# Fitting a minibinder to sarcosine oxidase subunit gamma

The surface this binder covers is a patch of helices and loops, where aromatic and small nonpolar side chains lie among charged ones. It belongs to Rhizobium sarcosine oxidase subunit gamma. All structures and outcomes here come from a structure prediction model, and real binding may differ.

Target: MLKPGVMQLWRPLPAEDYRAEVAGALVRTVDVGAQFMVSGALDRAAGIAGVCSEGAGALGLVTGTRFSLRLARERLLIVSDNAEAFVPGWHDDGYAVTSMSGAFVAFEIAGQGAIEIVKRATALPLTEPGRSAAVSFAGANVYLYRFGDESTIRLHIDRGLAGYLWQWFEELGRLTPIEAGRA

Starting binder, 94 residues: SEIIEKAKEVKDKIEKILKESPDDPSFDEVKKELADLSLKVLKRAISKIKNEDDKETFSNILDNVEKHASTYDQMLLQLYVLFKIIIKILEAEQ

Backbone model:
Amino acid sequence: MLKPGVMQLWRPLPAEDYRAEVAGALVRTVDVGAQFMVSGALDRAAGIAGVCSEGAGALGLVTGTRFSLRLARERLLIVSDNAEAFVPGWHDDGYAVTSMSGAFVAFEIAGQGAIEIVKRATALPLTEPGRSAAVSFAGANVYLYRFGDESTIRLHIDRGLAGYLWQWFEELGRLTPIEAGRA
Amino acid sequence: SEIIEKAKEVKDKIEKILKESPDDPSFDEVKKELADLSLKVLKRAISKIKNEDDKETFSNILDNVEKHASTYDQMLLQLYVLFKIIIKILEAEQ
């Protein structure tokens, strides 16, 4: 459940069309559509949603409007442009679904500097990042993946923590000055 | 608000070292000492938060920072952001 006091007290999110330049990358919020947390028989649920049942792990590449992220052995986050992909609850086929739409905010970090930002935020071993997309990023738990191409990184974070993470991006940009002679 | 003033003092020290000595391993000992101080001050400051949901939220973030940061520069940036937020919360609750 989101905690309005945390977001309201210290930093609202930027306007939807605002892009912040941070350390050689552009950072913005993105609308990814409907999100479903799925546990149990992942192959069945993934088949219904038309997504990969393995799901992408940390920094794994996905694309399009329908995809899946592996969070644990029997847990996927399914992202879909179809808000009616699932009825929430237990399904007799052996899986459970929770609608997470509105519970997470998605950030996109795009450009040449995107991976450098990730290095500043996580201890993740970038050569072998692991099979779970769930990682610690700047002290918050996020789901971290690549979207569309290798230079575009996205993460999903609890809406109640999104303002904290936005401020972290802003401070990183302020404390990492524009490269000499290029401002 | 003795704790708020201490938090501001430490926050300013973090800002200075991150601007003047970014990613410089010759400053790792000084950065470690500042990180240790910062953790102590932030734990005390968070304990003074009146809103229990905010207190729990930022206690959890601080614990994750302590457990998962891989360099002192990474840790100090996260602690700096926490200082800025916690100071605002405490000032608003006064």
């Amino acid at each position: 459940m989101l905690k309005p006091g945390v977001m309201q007290l210290w930093r609202p999110l930027p306007a939807e069309d605002y892009r912040a330049e941070v350390a050689g990358a552009l950072v913005r919020t993105v609308d990814v559509g409907a999100q479903f947390m799925v546990s149990g028989a992942l192959d069945r649920a993934a088949g219904i949603a038309g997504v990969c049942s393995e799901g992408a792990g940390a920094l794994g590449l996905v694309t399009g409007t329908r995809f899946s992220l592996r969070l644990a052995r029997e847990r996927l986050l399914i992202v879909s442009d179809n808000a009616e992909a699932f009825v929430p609850g237990w399904h007799d086929d052996g899986y459970a679904v929770t609608s997470m739409s509105g519970a997470f905010v998605a950030f996109e970090i795009a450009g040449q500097g995107a991976i450098e930002i990730v290095k500043r935020a996580t201890a993740l071993p970038l050569t072998e990042p692991g099979r779970s997309a769930a990682v610690s990023f700047a002290g918050a738990n996020v789901y971290l993946y690549r979207f569309g191409d290798e230079s575009t990184i996205r993460l999903h974070i609890d809406r109640g923590l999104a303002g904290y993470l936005w401020q972290w991006f802003e401070e990183l940009g302020r404390l990492t000055p524009i490269e000499a002679g290029r401002a | 608000s003795e704790i708020i003033e201490k938090a501001k003092e430490v926050k300013d020290k973090i800002e200075k070292i991150l601007k003047e000595s970014p990613d410089d391993p010759s400053f790792d000992e000084v950065k470690k000492e500042l990180a240790d101080l910062s953790l102590k001050v932030l734990k005390r400051a968070i304990s003074k938060i009146k809103n229990e949901d905010d207190k729990e939220t930022f206690s959890n973030i601080l614990d994750n920072v302590e457990k998962h940061a891989s360099t002192y520069d990474q840790m100090l940036l996260q602690l700096y952001v926490l200082f800025k937020i916690i100071i605002k919360i405490l000032e608003a609750e006064q």

The binder's third and fourth helices supply most of the contacts. Each variant is made from the best design so far and compared with it. Substitutions are always in the binder, and the residues they touch are the target's.

## E15A/D53W/I61W/I85F

What happens with one smaller side chain and three new aromatics? E15 forms a salt bridge with target R174, D53 touches K3, I61 meets G139 and Y164, and I85 meets W10, Y164 and Q167.

Prediction: The effect is strongly negative. The model finds no reliable placement for the binder. Crowding is plausible, but no single substitution can be blamed.

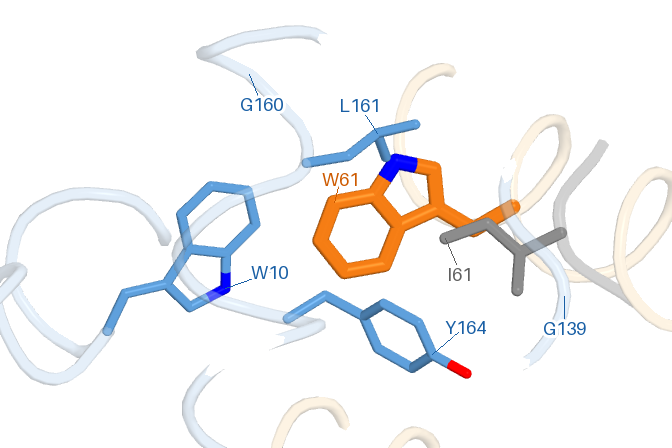
I61W near target G139, L161 and Y164, with the old side chain gray, the new one orange and target residues blue. Only one of the repeated predictions is pictured each time, with dashes for its possible hydrogen bonds; a bond that most other predictions lack is treated as absent in the text.

## I61V

Does one methyl group matter? I61, in helix 3, rests against target G139 and Y164.

Prediction: The substitution stabilizes the complex and is carried forward. V61 keeps those partners and adds target L161, perhaps because a shorter side chain lets the helix settle more snugly.

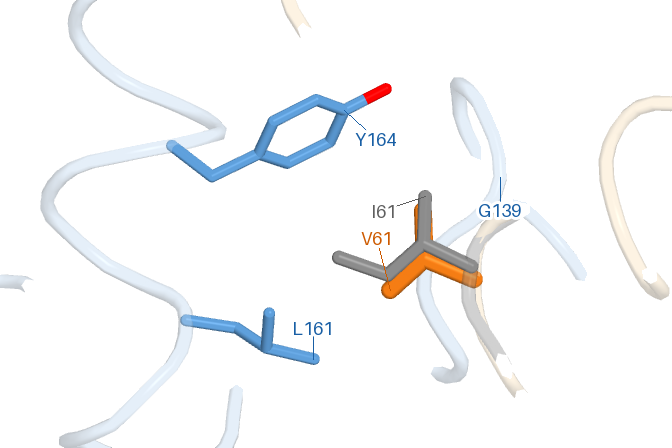
I61V with target G139, L161 and Y164.

## Q74N

How does a shorter amide fare in helix 4? Q74 hydrogen-bonds to the backbone of target K119 and lies against R120.

Prediction: The effect is positive, and N74 joins the best design so far. It hydrogen-bonds to target R120 while still lying against it, suggesting that its reach suits this polar spot.

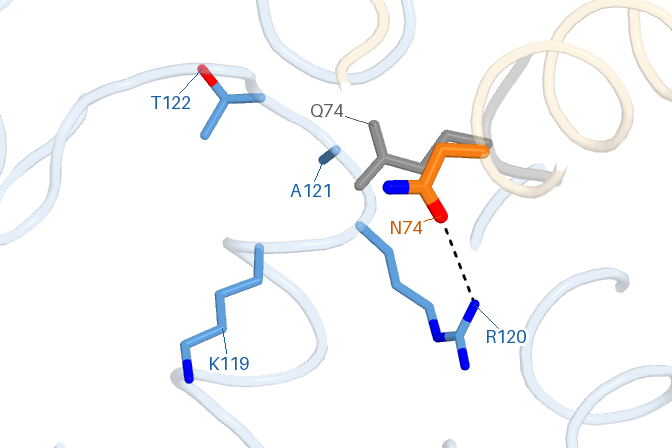
Q74N with target K119, R120 and T122.

## L77F

What does an aromatic ring do mid-interface? L77, in helix 4, contacts target W168, E171 and L172.

Prediction: It destabilizes the complex. F77 also reaches target L175, but the salt bridge from binder D23 to target R120 disappears. The ring may nudge its neighbors out of place.

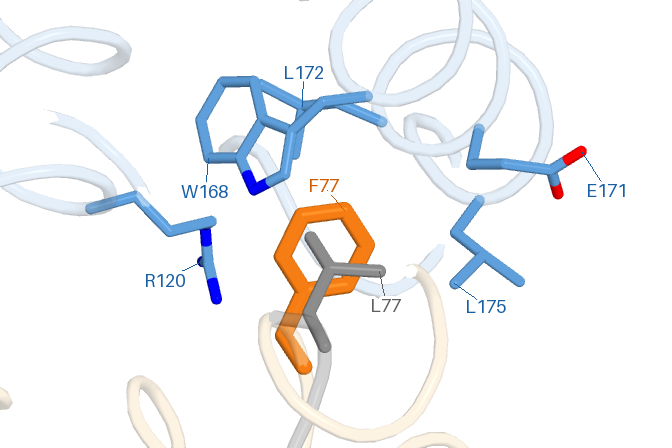
L77F with target W168, E171, L172 and L175.

## V61I/S70G/N74Q/Q78M

How do two reversions combine with glycine and methionine? V61 touches target G139, L161 and Y164, loop residue S70 touches A123, N74 bonds to R120, and Q78 meets A138.

Prediction: The combined effect is negative. I61 lacks the target G139 contact, G70 only grazes A123, Q74 returns to the K119 backbone, and M78 stays on A138. Undoing two favorable substitutions could be explanation enough.

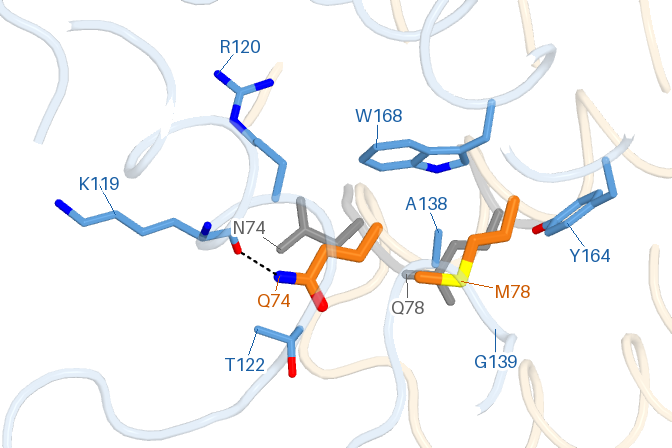
Q78M and N74Q with target K119, R120, A138 and W168.

## Q78F

What about phenylalanine at 78? Q78, in helix 4, sits against target A138.

Prediction: The complex is destabilized. F78 adds target A121 and W168, so extra contacts alone are not enough. The rigid ring may fit awkwardly.

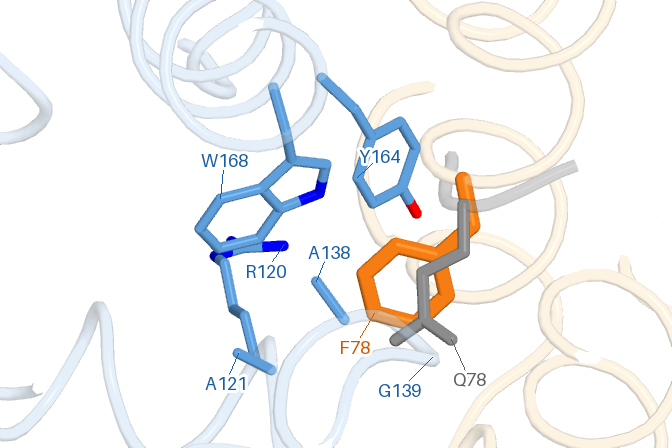
Q78F with target A121, A138 and W168.

## Q78K

And lysine? The neutral Q78 again starts against target A138.

Prediction: The effect is strongly negative. K78 keeps that contact and bonds to the backbone of target A121. This probably cannot repay placing a positive charge among nonpolar residues near target R120.

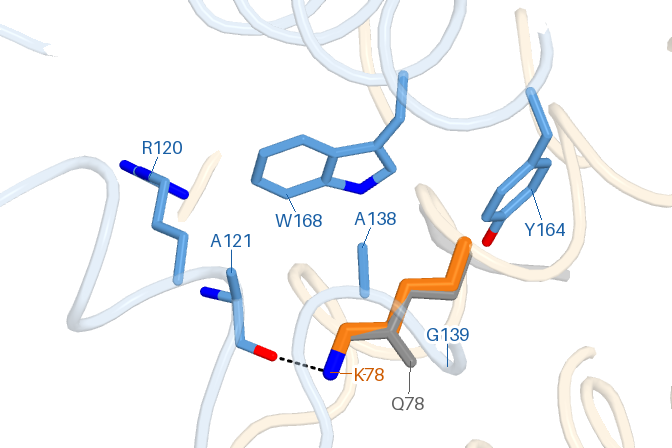
Q78K with target R120, A121 and A138.

## Y80L

What if a ring gives way to leucine? Y80, in helix 4, lies on target E171 and L175 and hydrogen-bonds to R174.

Prediction: Stability is essentially unchanged, and Y80 stays. L80 only brushes those partners, while binder L18 now meets target L175, possibly compensating.

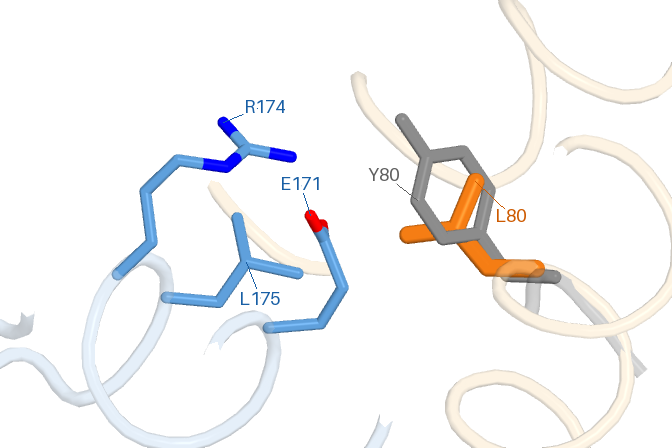
Y80L with target E171, R174 and L175.

## Y80W

What if the ring grows instead? Y80 again starts against target E171 and L175, bonded to R174.

Prediction: Tryptophan destabilizes the complex. The packing remains, but target R174 loses both this hydrogen bond and its salt bridge with binder E15. Since leucine also drops the hydrogen bond, bulk is the likelier problem.

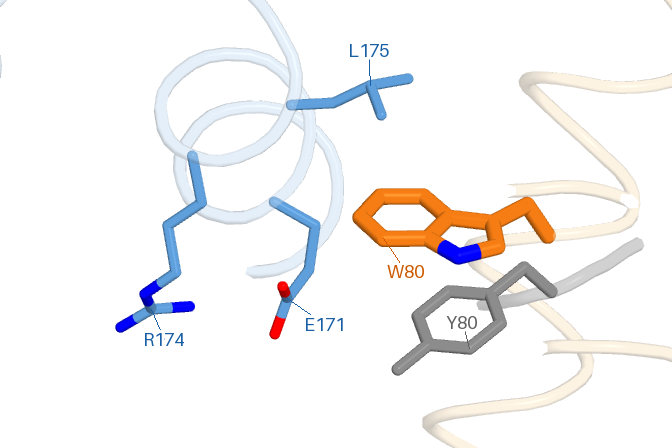
Y80W with target E171, R174 and L175.

## H68P/S70G/N74Q/Q78M

How does reworking the turn between helices 3 and 4 play out? H68 touches target S136, S70 touches A123, N74 bonds to R120, and Q78 meets A138.

Prediction: The effect is negative. P68 and G70 have no consistent target contact, Q74 bonds to the target's K119 backbone, and M78 stays on A138. Proline may distort the helix end, though the N74 reversion could also account for the loss.

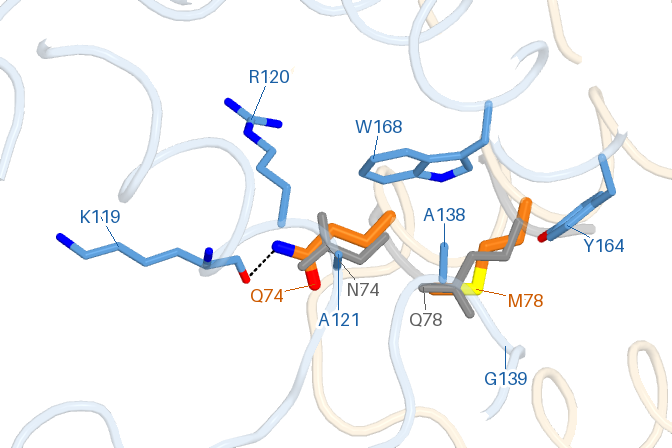
Q78M and N74Q with target K119, R120, A121 and A138.

## E93Q

Does a charge near the binder's C-terminus matter? E93 has no lasting contact with the target.

Prediction: The effect is neutral, and the substitution is left out. Q93 also stays clear of the target, which likely explains the result.

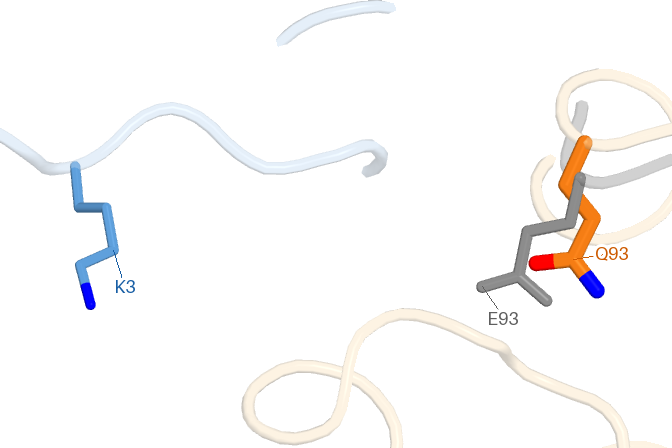
E93Q with target K3.

## D23Q/F58H/N64S/I89F

What follows from changes scattered across the interface? D23 forms a salt bridge with target R120, F58 touches M7, N64 bonds to the G139 backbone, and I89 touches V6.

Prediction: Together they destabilize the complex. Q23 merely rests on target R120, and H58 loses contact. S64 bonds to target S136 as well as G139, and F89 meets W10. The lost salt bridge and nonpolar contact may outweigh the gains.

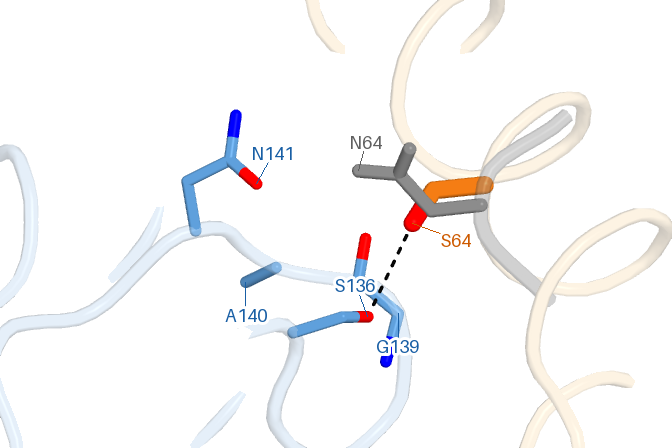
N64S with target S136, G139 and N141.

## D54H/V65I/Q78M/I85T

How do paired changes in helices 3 and 4 fare? D54 grazes target G5 and V6, V65 grazes G139, Q78 meets A138, and I85 touches W10 and Y164.

Prediction: The set stabilizes the complex, and all four are carried forward. H54 rests on target V6, I65 brushes A138, G139 and Y164, M78 meets A121 and A138, and T85 retains W10. Flexible, uncharged methionine may suit the alanines, but none of the four can take the credit alone.

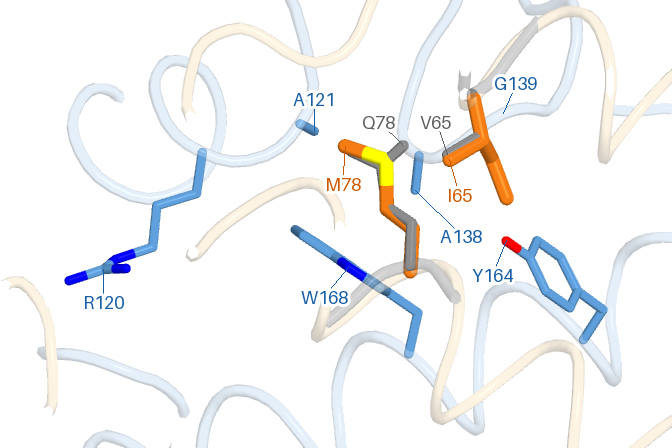
Q78M and V65I with target A121, A138, G139 and Y164.

## H54V

What does valine do early in helix 3? H54 lies against target V6.

Prediction: Stability barely moves, so H54 remains. V54 makes the same contact, suggesting that it does not depend on a ring.

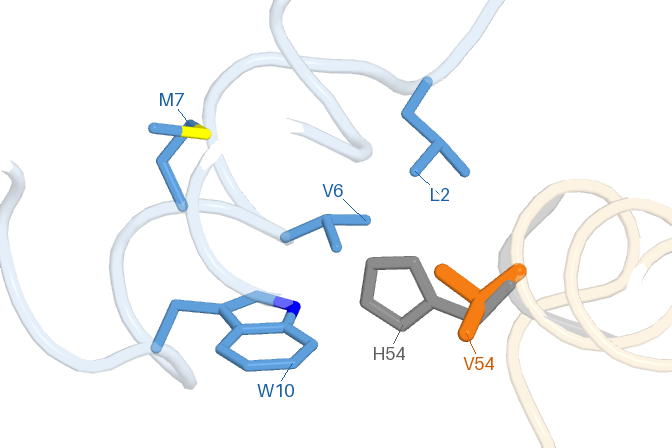
H54V with target V6, M7 and W10.

## K19I

What comes of removing a charge from helix 1? K19 touches target L175 and sits near the similarly positive R174.

Prediction: There is no appreciable change, and K19 stays. I19 keeps the contact without the like-charge pairing, so any repulsion was probably minor.

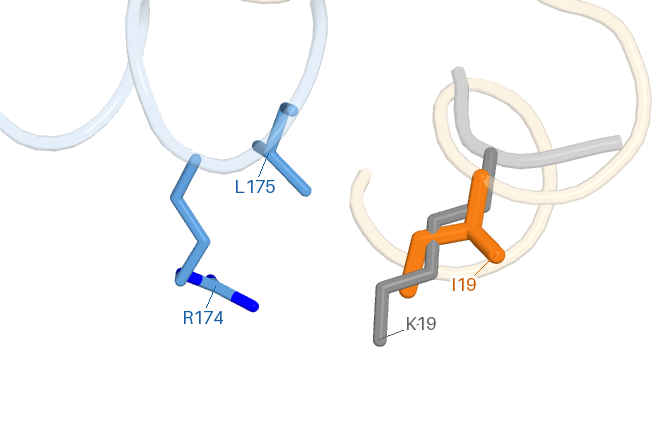
K19I with target R174 and L175.

## I65Y

How does tyrosine behave in helix 3? I65 lightly touches target A138, G139 and Y164.

Prediction: It strongly destabilizes the complex. The binder shifts, Y65 finds no lasting partner, and binder T57 and F58 leave target L161. There is probably too little room for the ring.

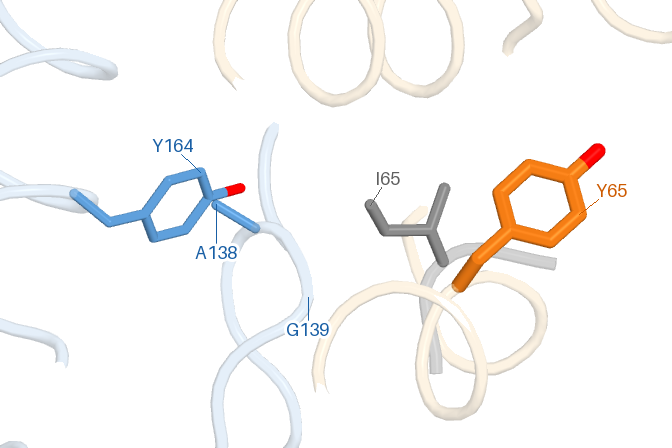
I65Y with target A138, G139 and Y164.

## V61D

What about an acid at 61? V61 nestles against target G139, L161 and Y164.

Prediction: The effect is strongly negative. The binder moves, leaving D61 against target L2 and bonded to the K3 backbone. Burying a carboxylate in the original nonpolar site would likely be costly.

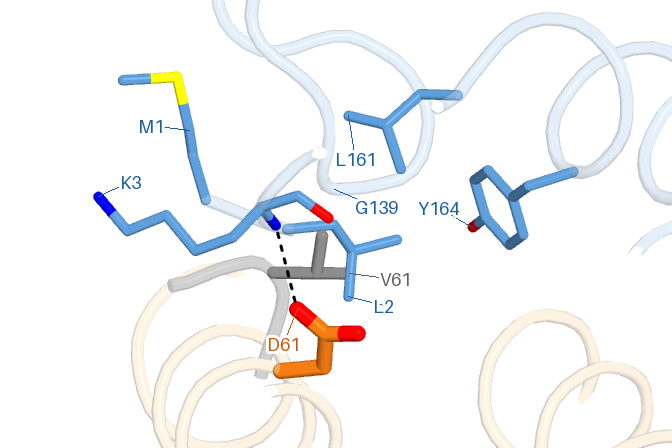
V61D with target L2, K3, G139, L161 and Y164.

## E15G/T57H/L82R/K88Q

What happens when charges move and side chains change size? E15 pairs with target R174, T57 touches L161, L82 touches Y164, and K88 rests on W10 and bonds to its backbone.

Prediction: The complex is strongly destabilized. In a shifted pose, G15 grazes target L175, H57 meets V6, R82 lies against W10 and Y164, and Q88 loses contact. Arginine in a nonpolar site is one suspect among several.

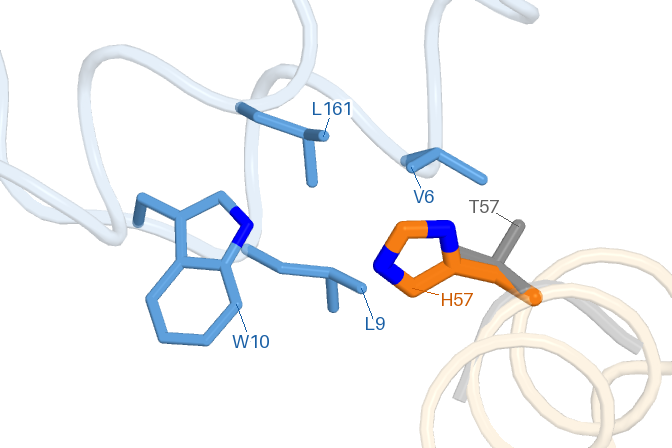
T57H with target V6, L9, W10 and L161, the old binder overlaid on the new pose.

## The resulting design

The best design overall carries D54H/I61V/V65I/Q74N/Q78M/I85T. Its predicted complex is much more stable than the starting one, and the model is confident in the interface.

Final binder: SEIIEKAKEVKDKIEKILKESPDDPSFDEVKKELADLSLKVLKRAISKIKNEDHKETFSNVLDNIEKHASTYDNMLLMLYVLFKTIIKILEAEQ

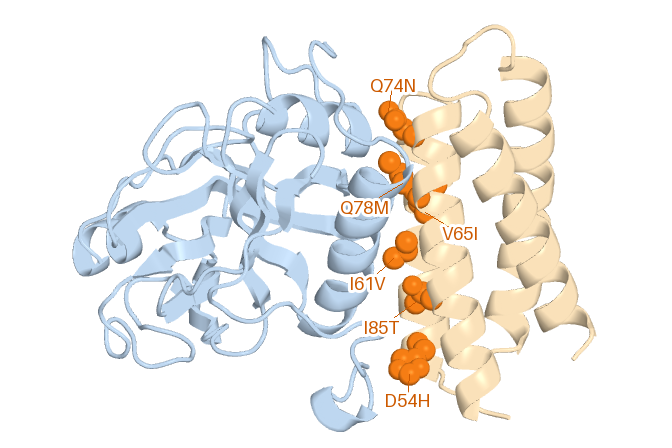
The whole final complex, with the target pale blue, the binder pale orange and side chains that differ from the start as orange spheres.

## What this target wants

The predictions favor a compact nonpolar center. Binder V61 fits target G139, L161 and Y164, and L77 suits W168 and L172. Binder V81 and L82 also cover target Y164, though neither is tested alone. At 65, an aliphatic residue is preferred to tyrosine. At 78, the best design places methionine against target A121 and A138, but its individual contribution is unresolved.

Around that center, the predictions favor a short amide at 74 for target R120. The best design also keeps salt bridges from binder D23, E15 and K84 to target R120, R174 and E171, respectively, and a hydrogen bond from binder N64 to the target's G139 backbone. Binder positions 19, 54 and 93 tolerate the single substitutions tried, and 80 accepts leucine.

The modelled results argue against aspartate at 61, lysine at 78, and extra aromatic bulk at 65, 77, 78 or 80. On this surface, fit appears to matter more than added contacts.